Designing a minibinder against a Planktothrix tetratricopeptide repeat protein

The target is a tetratricopeptide repeat protein from Planktothrix, possibly a single domain of it.

Target sequence: MTPEQKKAEAARLFNQGIEEFYRSQYPQALQSWQQALTIYREIGDRQGEGNVLGNLGIAYYSLGFTTAINI

Starting binder: DEEPREVEMNGRTLTRISSKAETDEDGKLSKLEAEVRVTNKDGKVRDYKVVFTLDENGKAKMDVSSSSGEYDESEVLFVKAFIYVEAAELAQ

Predicted structure:
Amino acid sequence: MTPEQKKAEAARLFNQGIEEFYRSQYPQALQSWQQALTIYREIGDRQGEGNVLGNLGIAYYSLGFTTAINI
Amino acid sequence: DEEPREVEMNGRTLTRISSKAETDEDGKLSKLEAEVRVTNKDGKVRDYKVVFTLDENGKAKMDVSSSSGEYDESEVLFVKAFIYVEAAELAQ
């Protein structure tokens, strides 16, 4: 995949995580955002990484830190 | 982790200037201290010190203070998110 194709996949996963979080599907949202984070880091997309970190941080706070890292 | 980390959040550049992790007697993460630099769109810079702790029951606490003397409540939310994820990666 080209960097542009990877960026598009990361954006899809980011938005999927938002939808899953809105529906209270928290394990799925965390998985989607973790996958997006991996891609954004791989391609060096600092803005995409920052957007995902914001939502992951909210999830860790909302669910409880230890609960979130274990689901 | 081994490389300087810099991210863009809400039009701000967040740079982890330094971090120091501590572990308990079982080797589990107990504390993460970090300094985060926030560079705003206008070029203004604020530095924050973050102290993240986990107690013996796994309950997290995060304290953020200004090391540069200025404090912006809204950007601190992004600083917290940045460090929560670093702590999660170290604890996993």
């Amino acid at each position: 995949m080209t960097p542009e194709q990877k960026k598009a996949e990361a954006a899809r996963l980011f938005n999927q995580g938002i939808e899953e979080f809105y529906r209270s599907q928290y394990p799925q949202a965390l998985q989607s955002w973790q996958q997006a984070l991996t891609i954004y880091r791989e391609i060096g997309d600092r803005q995409g990484e920052g957007n995902v970190l914001g939502n992951l941080g909210i999830a860790y706070y909302s669910l409880g830190f230890t609960t979130a890292i274990n689901i | 982790d081994e490389e300087p980390r810099e991210v863009e959040m809400n039009g701000r550049t967040l740079t982890r200037i330094s971090s120091k992790a501590e572990t308990d007697e079982d080797g589990k993460l107990s504390k993460l201290e970090a300094e985060v630099r926030v560079t705003n769109k206008d070029g203004k810079v604020r530095d924050y010190k973050v102290v993240f702790t986990l107690d013996e029951n796994g309950k997290a606490k995060m304290d953020v203070s200004s090391s540069s003397g200025e404090y912006d409540e809204s950007e601190v939310l992004f600083v917290k998110a940045f460090i929560y994820v670093e702590a999660a990666e170290l604890a996993q």

None of these binders has been made or tested, and every structure and binding effect described is computed.

Step 1. What does A88I, in the binder's helix, do? Prediction: binding is essentially unchanged, so the starting design remains the running best. Alanine touches the target's Y60 and F65. Isoleucine keeps these and reaches A68 and I69, while the binder's Y84 gains a hydrogen bond to the F65 backbone. The extra contacts bring no clear benefit.

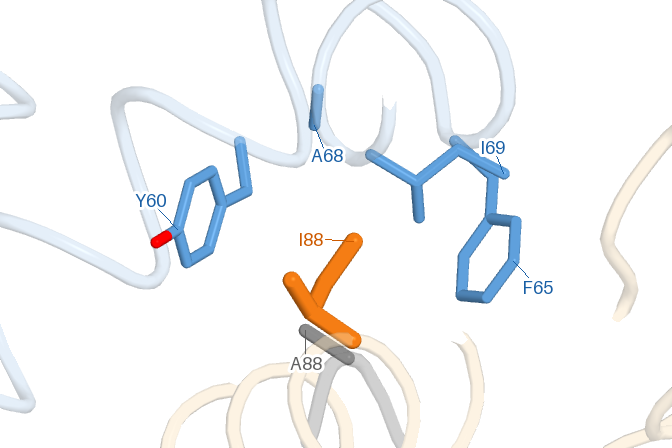
A88I beside target Y60, F65, A68 and I69, with the old side chain gray, the new one orange and target residues blue. Throughout, dashed lines are the polar contacts of just the one model drawn; the text counts only contacts that most of the models share.

Step 2. How does the binder fare with A60I in strand 5 and Y84W in the helix? Prediction: it scores far below the running best. The binder's A60 rests against target F65, and its Y84 against target Y60 and Y61, but the variant cannot be placed reliably. Both swaps add bulk, so crowding is plausible, though this step cannot separate them.

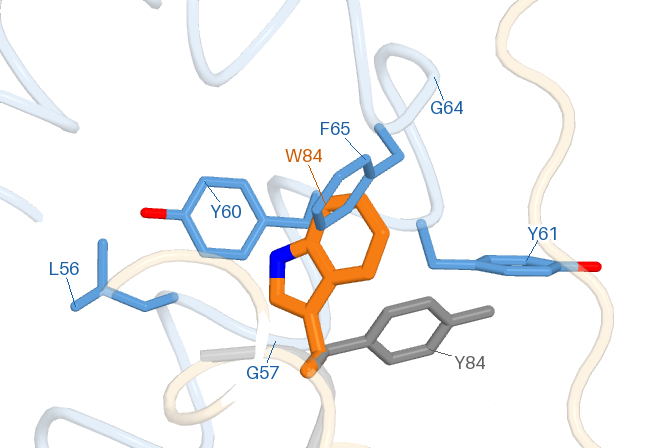
Y84W laid onto the earlier design's pose, near target Y60, Y61 and F65.

Step 3. What follows from F52I, in strand 4? Prediction: the variant underperforms badly in silico. Phenylalanine meets the ring of target F65, whereas with isoleucine the binding position becomes uncertain. A smaller, branched side chain probably cannot replace the flat aromatic surface.

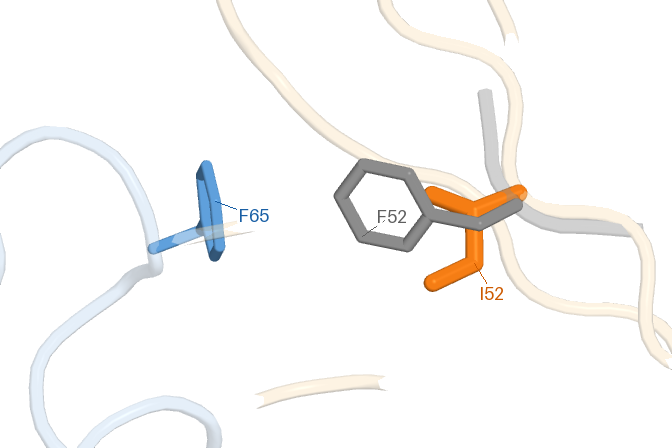
F52I laid onto the earlier design's pose, beside target F65.

Step 4. What is the effect of E8I, in strand 1? Prediction: binding is improved, and this becomes the running best. Both residues form a backbone-to-backbone hydrogen bond with target R46 and lie against R46 and Q47, so the contacts do not explain the gain. Isoleucine favors strand structure and may steady this edge while covering the nonpolar stems of those side chains.

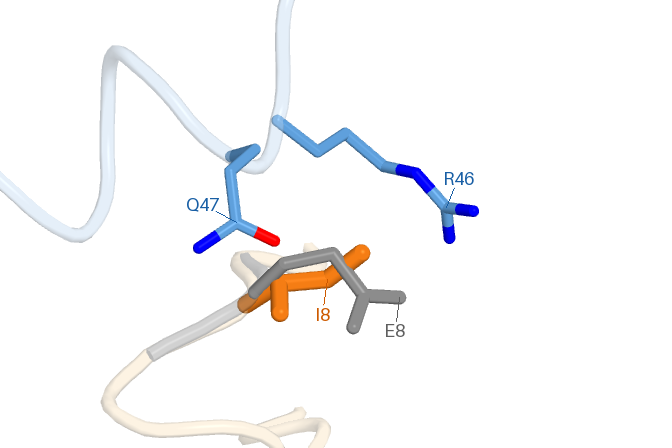
E8I beside target R46 and Q47.

Step 5. What does A60I do by itself? Prediction: it comes out behind the running best. Isoleucine touches target F65 just as alanine does, so the larger side chain finds no new partner. The space here may suit only a small residue.

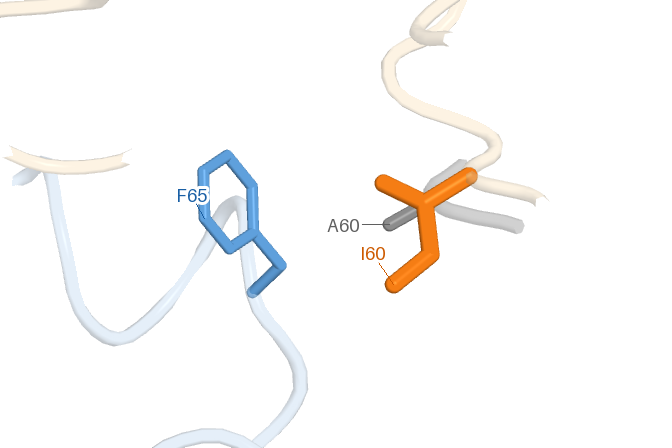
A60I beside target F65.

Step 6. How do L54M in strand 4 and E89M in the helix fare together? Prediction: they are expected to hurt considerably. M54 keeps leucine's contact with target F65. At position 89, the salt bridge to target R41 gives way to a glancing contact with L37 and R41. Losing that charge pair is a likely cause, but neither swap is tested alone.

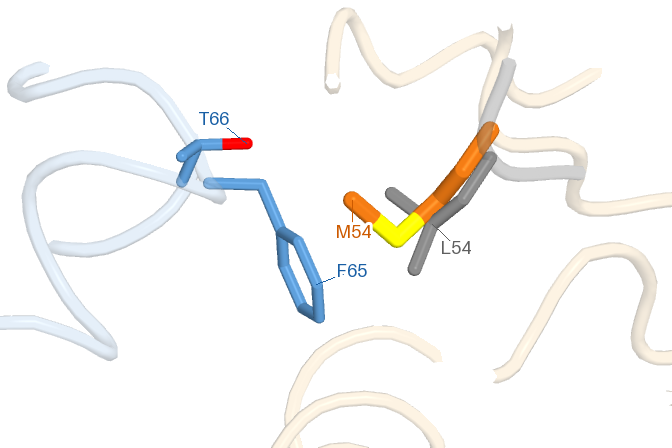
L54M near target F65 and T66.

Step 7. What happens with A60P, in strand 5? Prediction: binding is reduced. Proline still touches target F65, but a salt bridge between the binder's R5 and target E49 disappears. Proline lacks a backbone NH and may distort the strand. Like isoleucine, it is also bulkier than alanine.

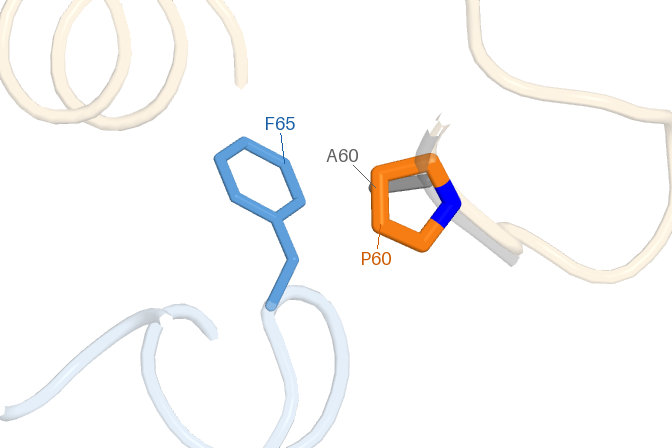
A60P beside target F65.

Step 8. What does A81N, in the helix, do? Prediction: it outperforms the running best in silico and takes its place, with I8 retained. Alanine only grazes target L53, G54 and G57. Asparagine settles against both glycines and hydrogen bonds to the G54 backbone. Glycines leave the backbone of a helix exposed, which probably suits a compact polar side chain.

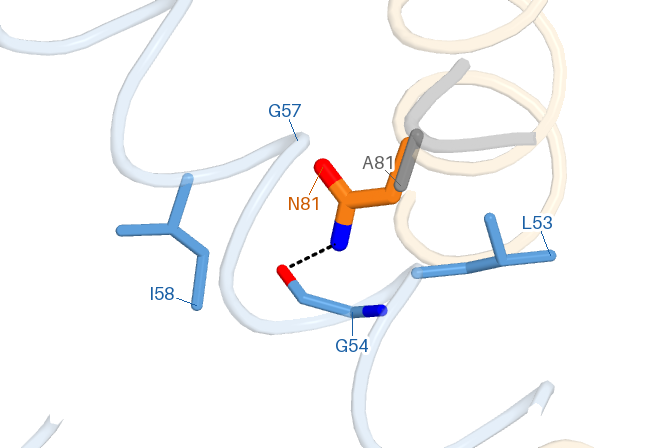
A81N near target L53, G54, G57 and I58.

Step 9. How does R12N, in strand 2, compare? Prediction: it scores about level with the running best and is not kept. Neither residue makes lasting contact with the target, which may be why removing the charge matters little.

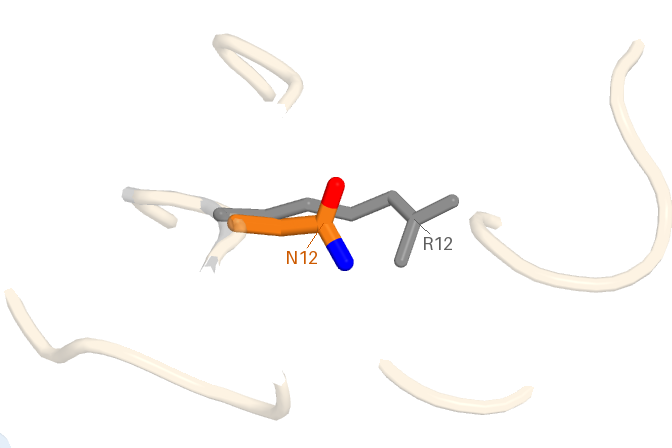
R12N, with no target residue close enough to draw.

Step 10. What comes of M9N, in strand 1? Prediction: the swap is expected to hurt. Methionine covers target G50 and L53. Asparagine keeps G50 and hydrogen bonds to N51, but loses L53. Meanwhile the binder's V7 picks up G50, and its F78 picks up G50 and G54. These additions apparently do not make up for methionine's hydrophobic contact.

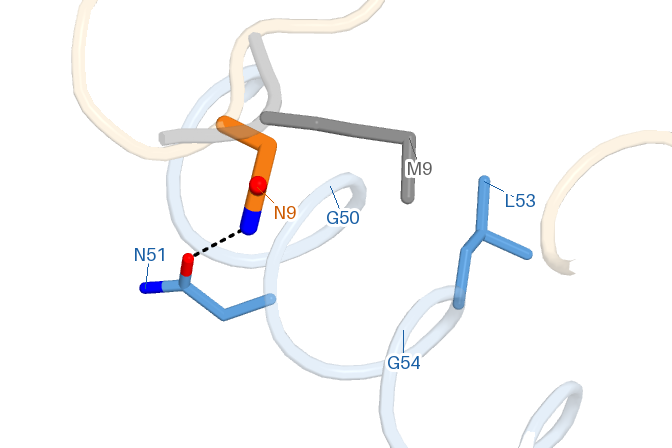
M9N near target G50, N51, L53 and G54.

Step 11. What does Q92L, at the binder's C-terminus, do? Prediction: the variant scores below the running best. Both side chains lie against target I69, so the contacts leave the drop unexplained. A chain end is often exposed to water, which might favor glutamine.

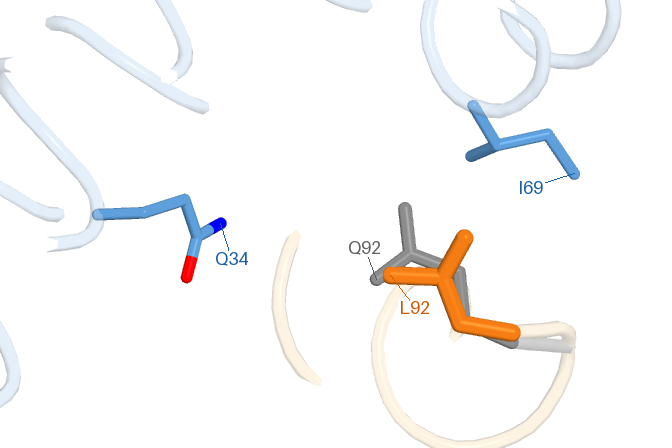
Q92L near target Q34 and I69.

Step 12. How does A87Y, in the helix, fare? Prediction: binding is sharply reduced. Tyrosine keeps alanine's contact with target F65, but the binder's A91 loses F65 and its Q92 loses I69. The large ring seems to push the end of the helix away from the target.

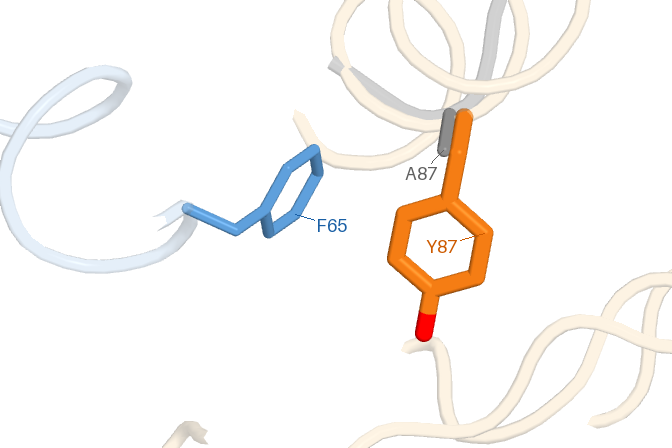
A87Y beside target F65.

Step 13. What happens with E6D in strand 1 and F52Y in strand 4? Prediction: the pair comes out far behind. D6 preserves the salt bridge to target R46 and also nestles against it. Y52 still meets F65, but the binder's Q92 loses I69. A hydroxyl may fit poorly in the nonpolar cluster around F65, or the shorter acid may strain the fit. This step cannot tell which.

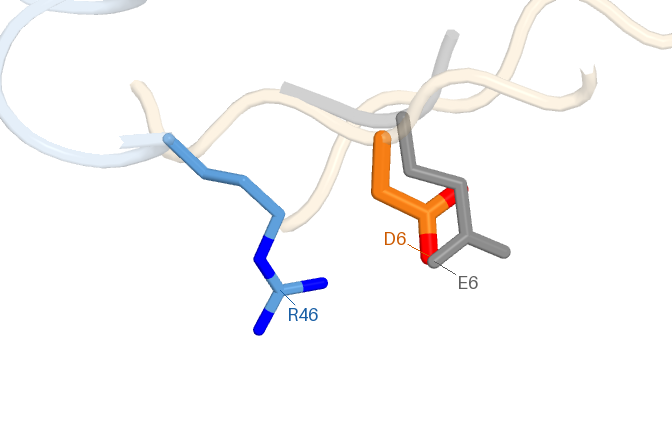
E6D beside target R46.

Step 14. What is the effect of D1T, at the N-terminus? Prediction: binding stays about the same, and the swap is not carried forward. Neither side chain holds a contact with the target, so little changes at the interface.

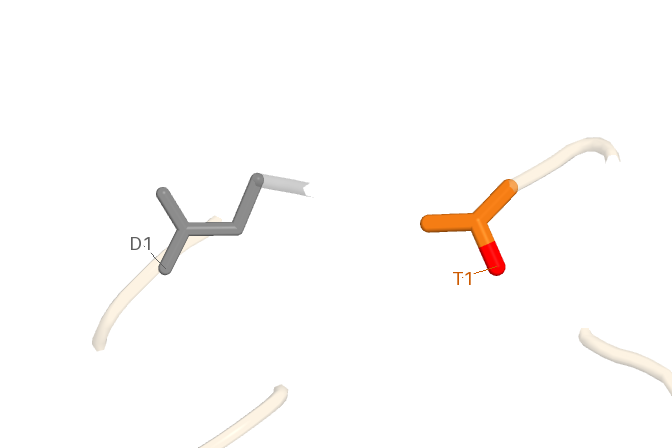
D1T, with the old binder laid onto the new pose and no target residue close enough to draw.

Step 15. What does N81G, in the helix, do? Prediction: it underperforms by a wide margin in silico. Asparagine's hydrogen bond to target G54 and its close fit over G54 and G57 vanish, leaving glycine to skim L53 and G57. Glycine also tends to destabilize helices. Together with step 8, this suggests the position needs a side chain that reaches the target's backbone.

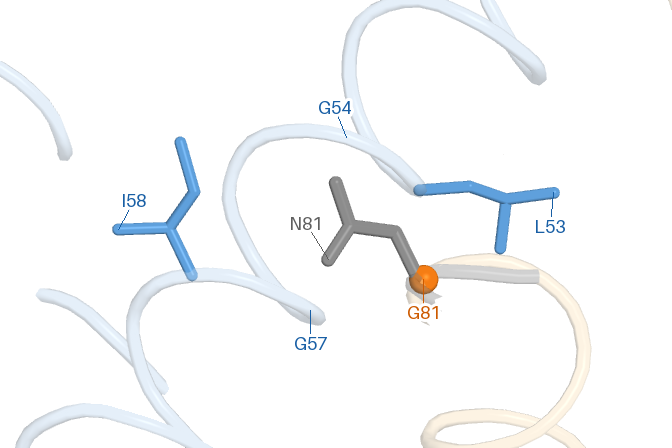
N81G near target L53, G54, G57 and I58.

Step 16. How do R5Y in the N-terminal loop and A34Q in strand 3 fare? Prediction: they come out ahead and form the new running best. R5 makes a salt bridge with target E49, whereas Y5 lies against E49 and hydrogen bonds to both it and R41. The binder's F82 loses contact with target L53, and position 34 has no stable target contact before or after. A neutral hydroxyl may suit this mixed-charge patch better than arginine, but neither swap is isolated, so the credit is uncertain.

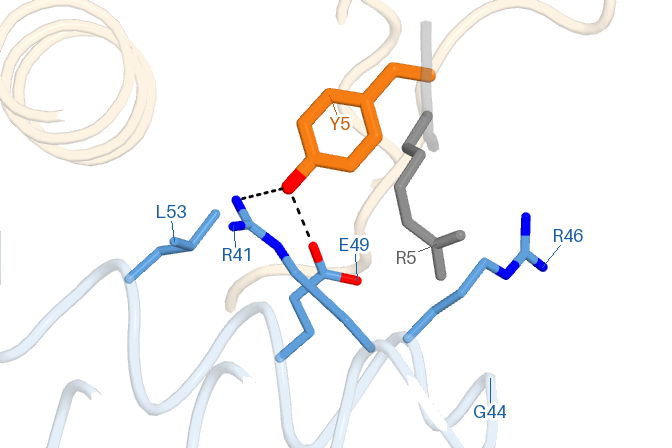
R5Y near target R41, R46, E49 and L53.

The overall best design carries R5Y, E8I, A34Q and A81N. It scores far above the start, with a confidently predicted interface. N81 still sits on target G54 and G57, although its hydrogen bond is not evident in this model.

Final binder: DEEPYEVIMNGRTLTRISSKAETDEDGKLSKLEQEVRVTNKDGKVRDYKVVFTLDENGKAKMDVSSSSGEYDESEVLFVKNFIYVEAAELAQ

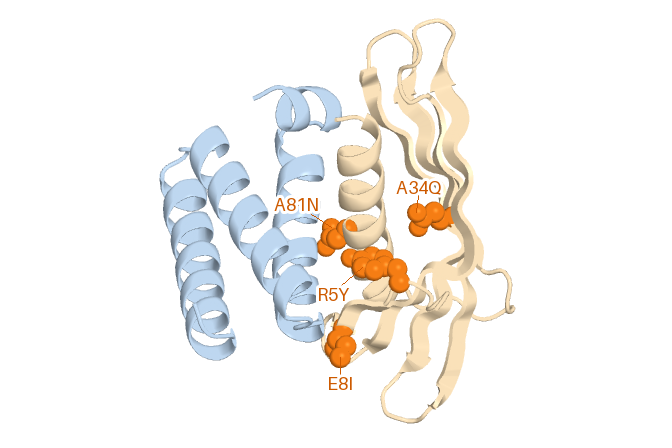
The final complex, with the target pale blue, the binder pale orange and side chains that differ from the start as orange spheres.

What does this target want? The predictions favor a close, nonpolar fit around target F65, supplied by the binder's F52 and L54 and small alanines at 60, 87 and 91. Position 88 accepts alanine or isoleucine. Nearby, the binder's G58 backbone hydrogen bonds to target T66, and Q92 meets I69. The favored designs also set Y84 against target Y60 and Y61, V85 against L53, L56 and Y60, and a compact polar asparagine at 81 over G54 and G57.

Along strand 1, the predictions favor hydrophobic V7, I8 and M9, with the backbone of I8 bonded to target R46. The best design pairs its acids E6 and E89 with target R46 and R41, and places the hydroxyl of Y5 by R41 and E49, though these three are not tested singly.

The predictions argue against isoleucine at binder position 52, isoleucine or proline at 60, tyrosine at 87, glycine at 81, asparagine at 9 and leucine at 92. They also disfavor the paired swaps A60I with Y84W, L54M with E89M, and E6D with F52Y.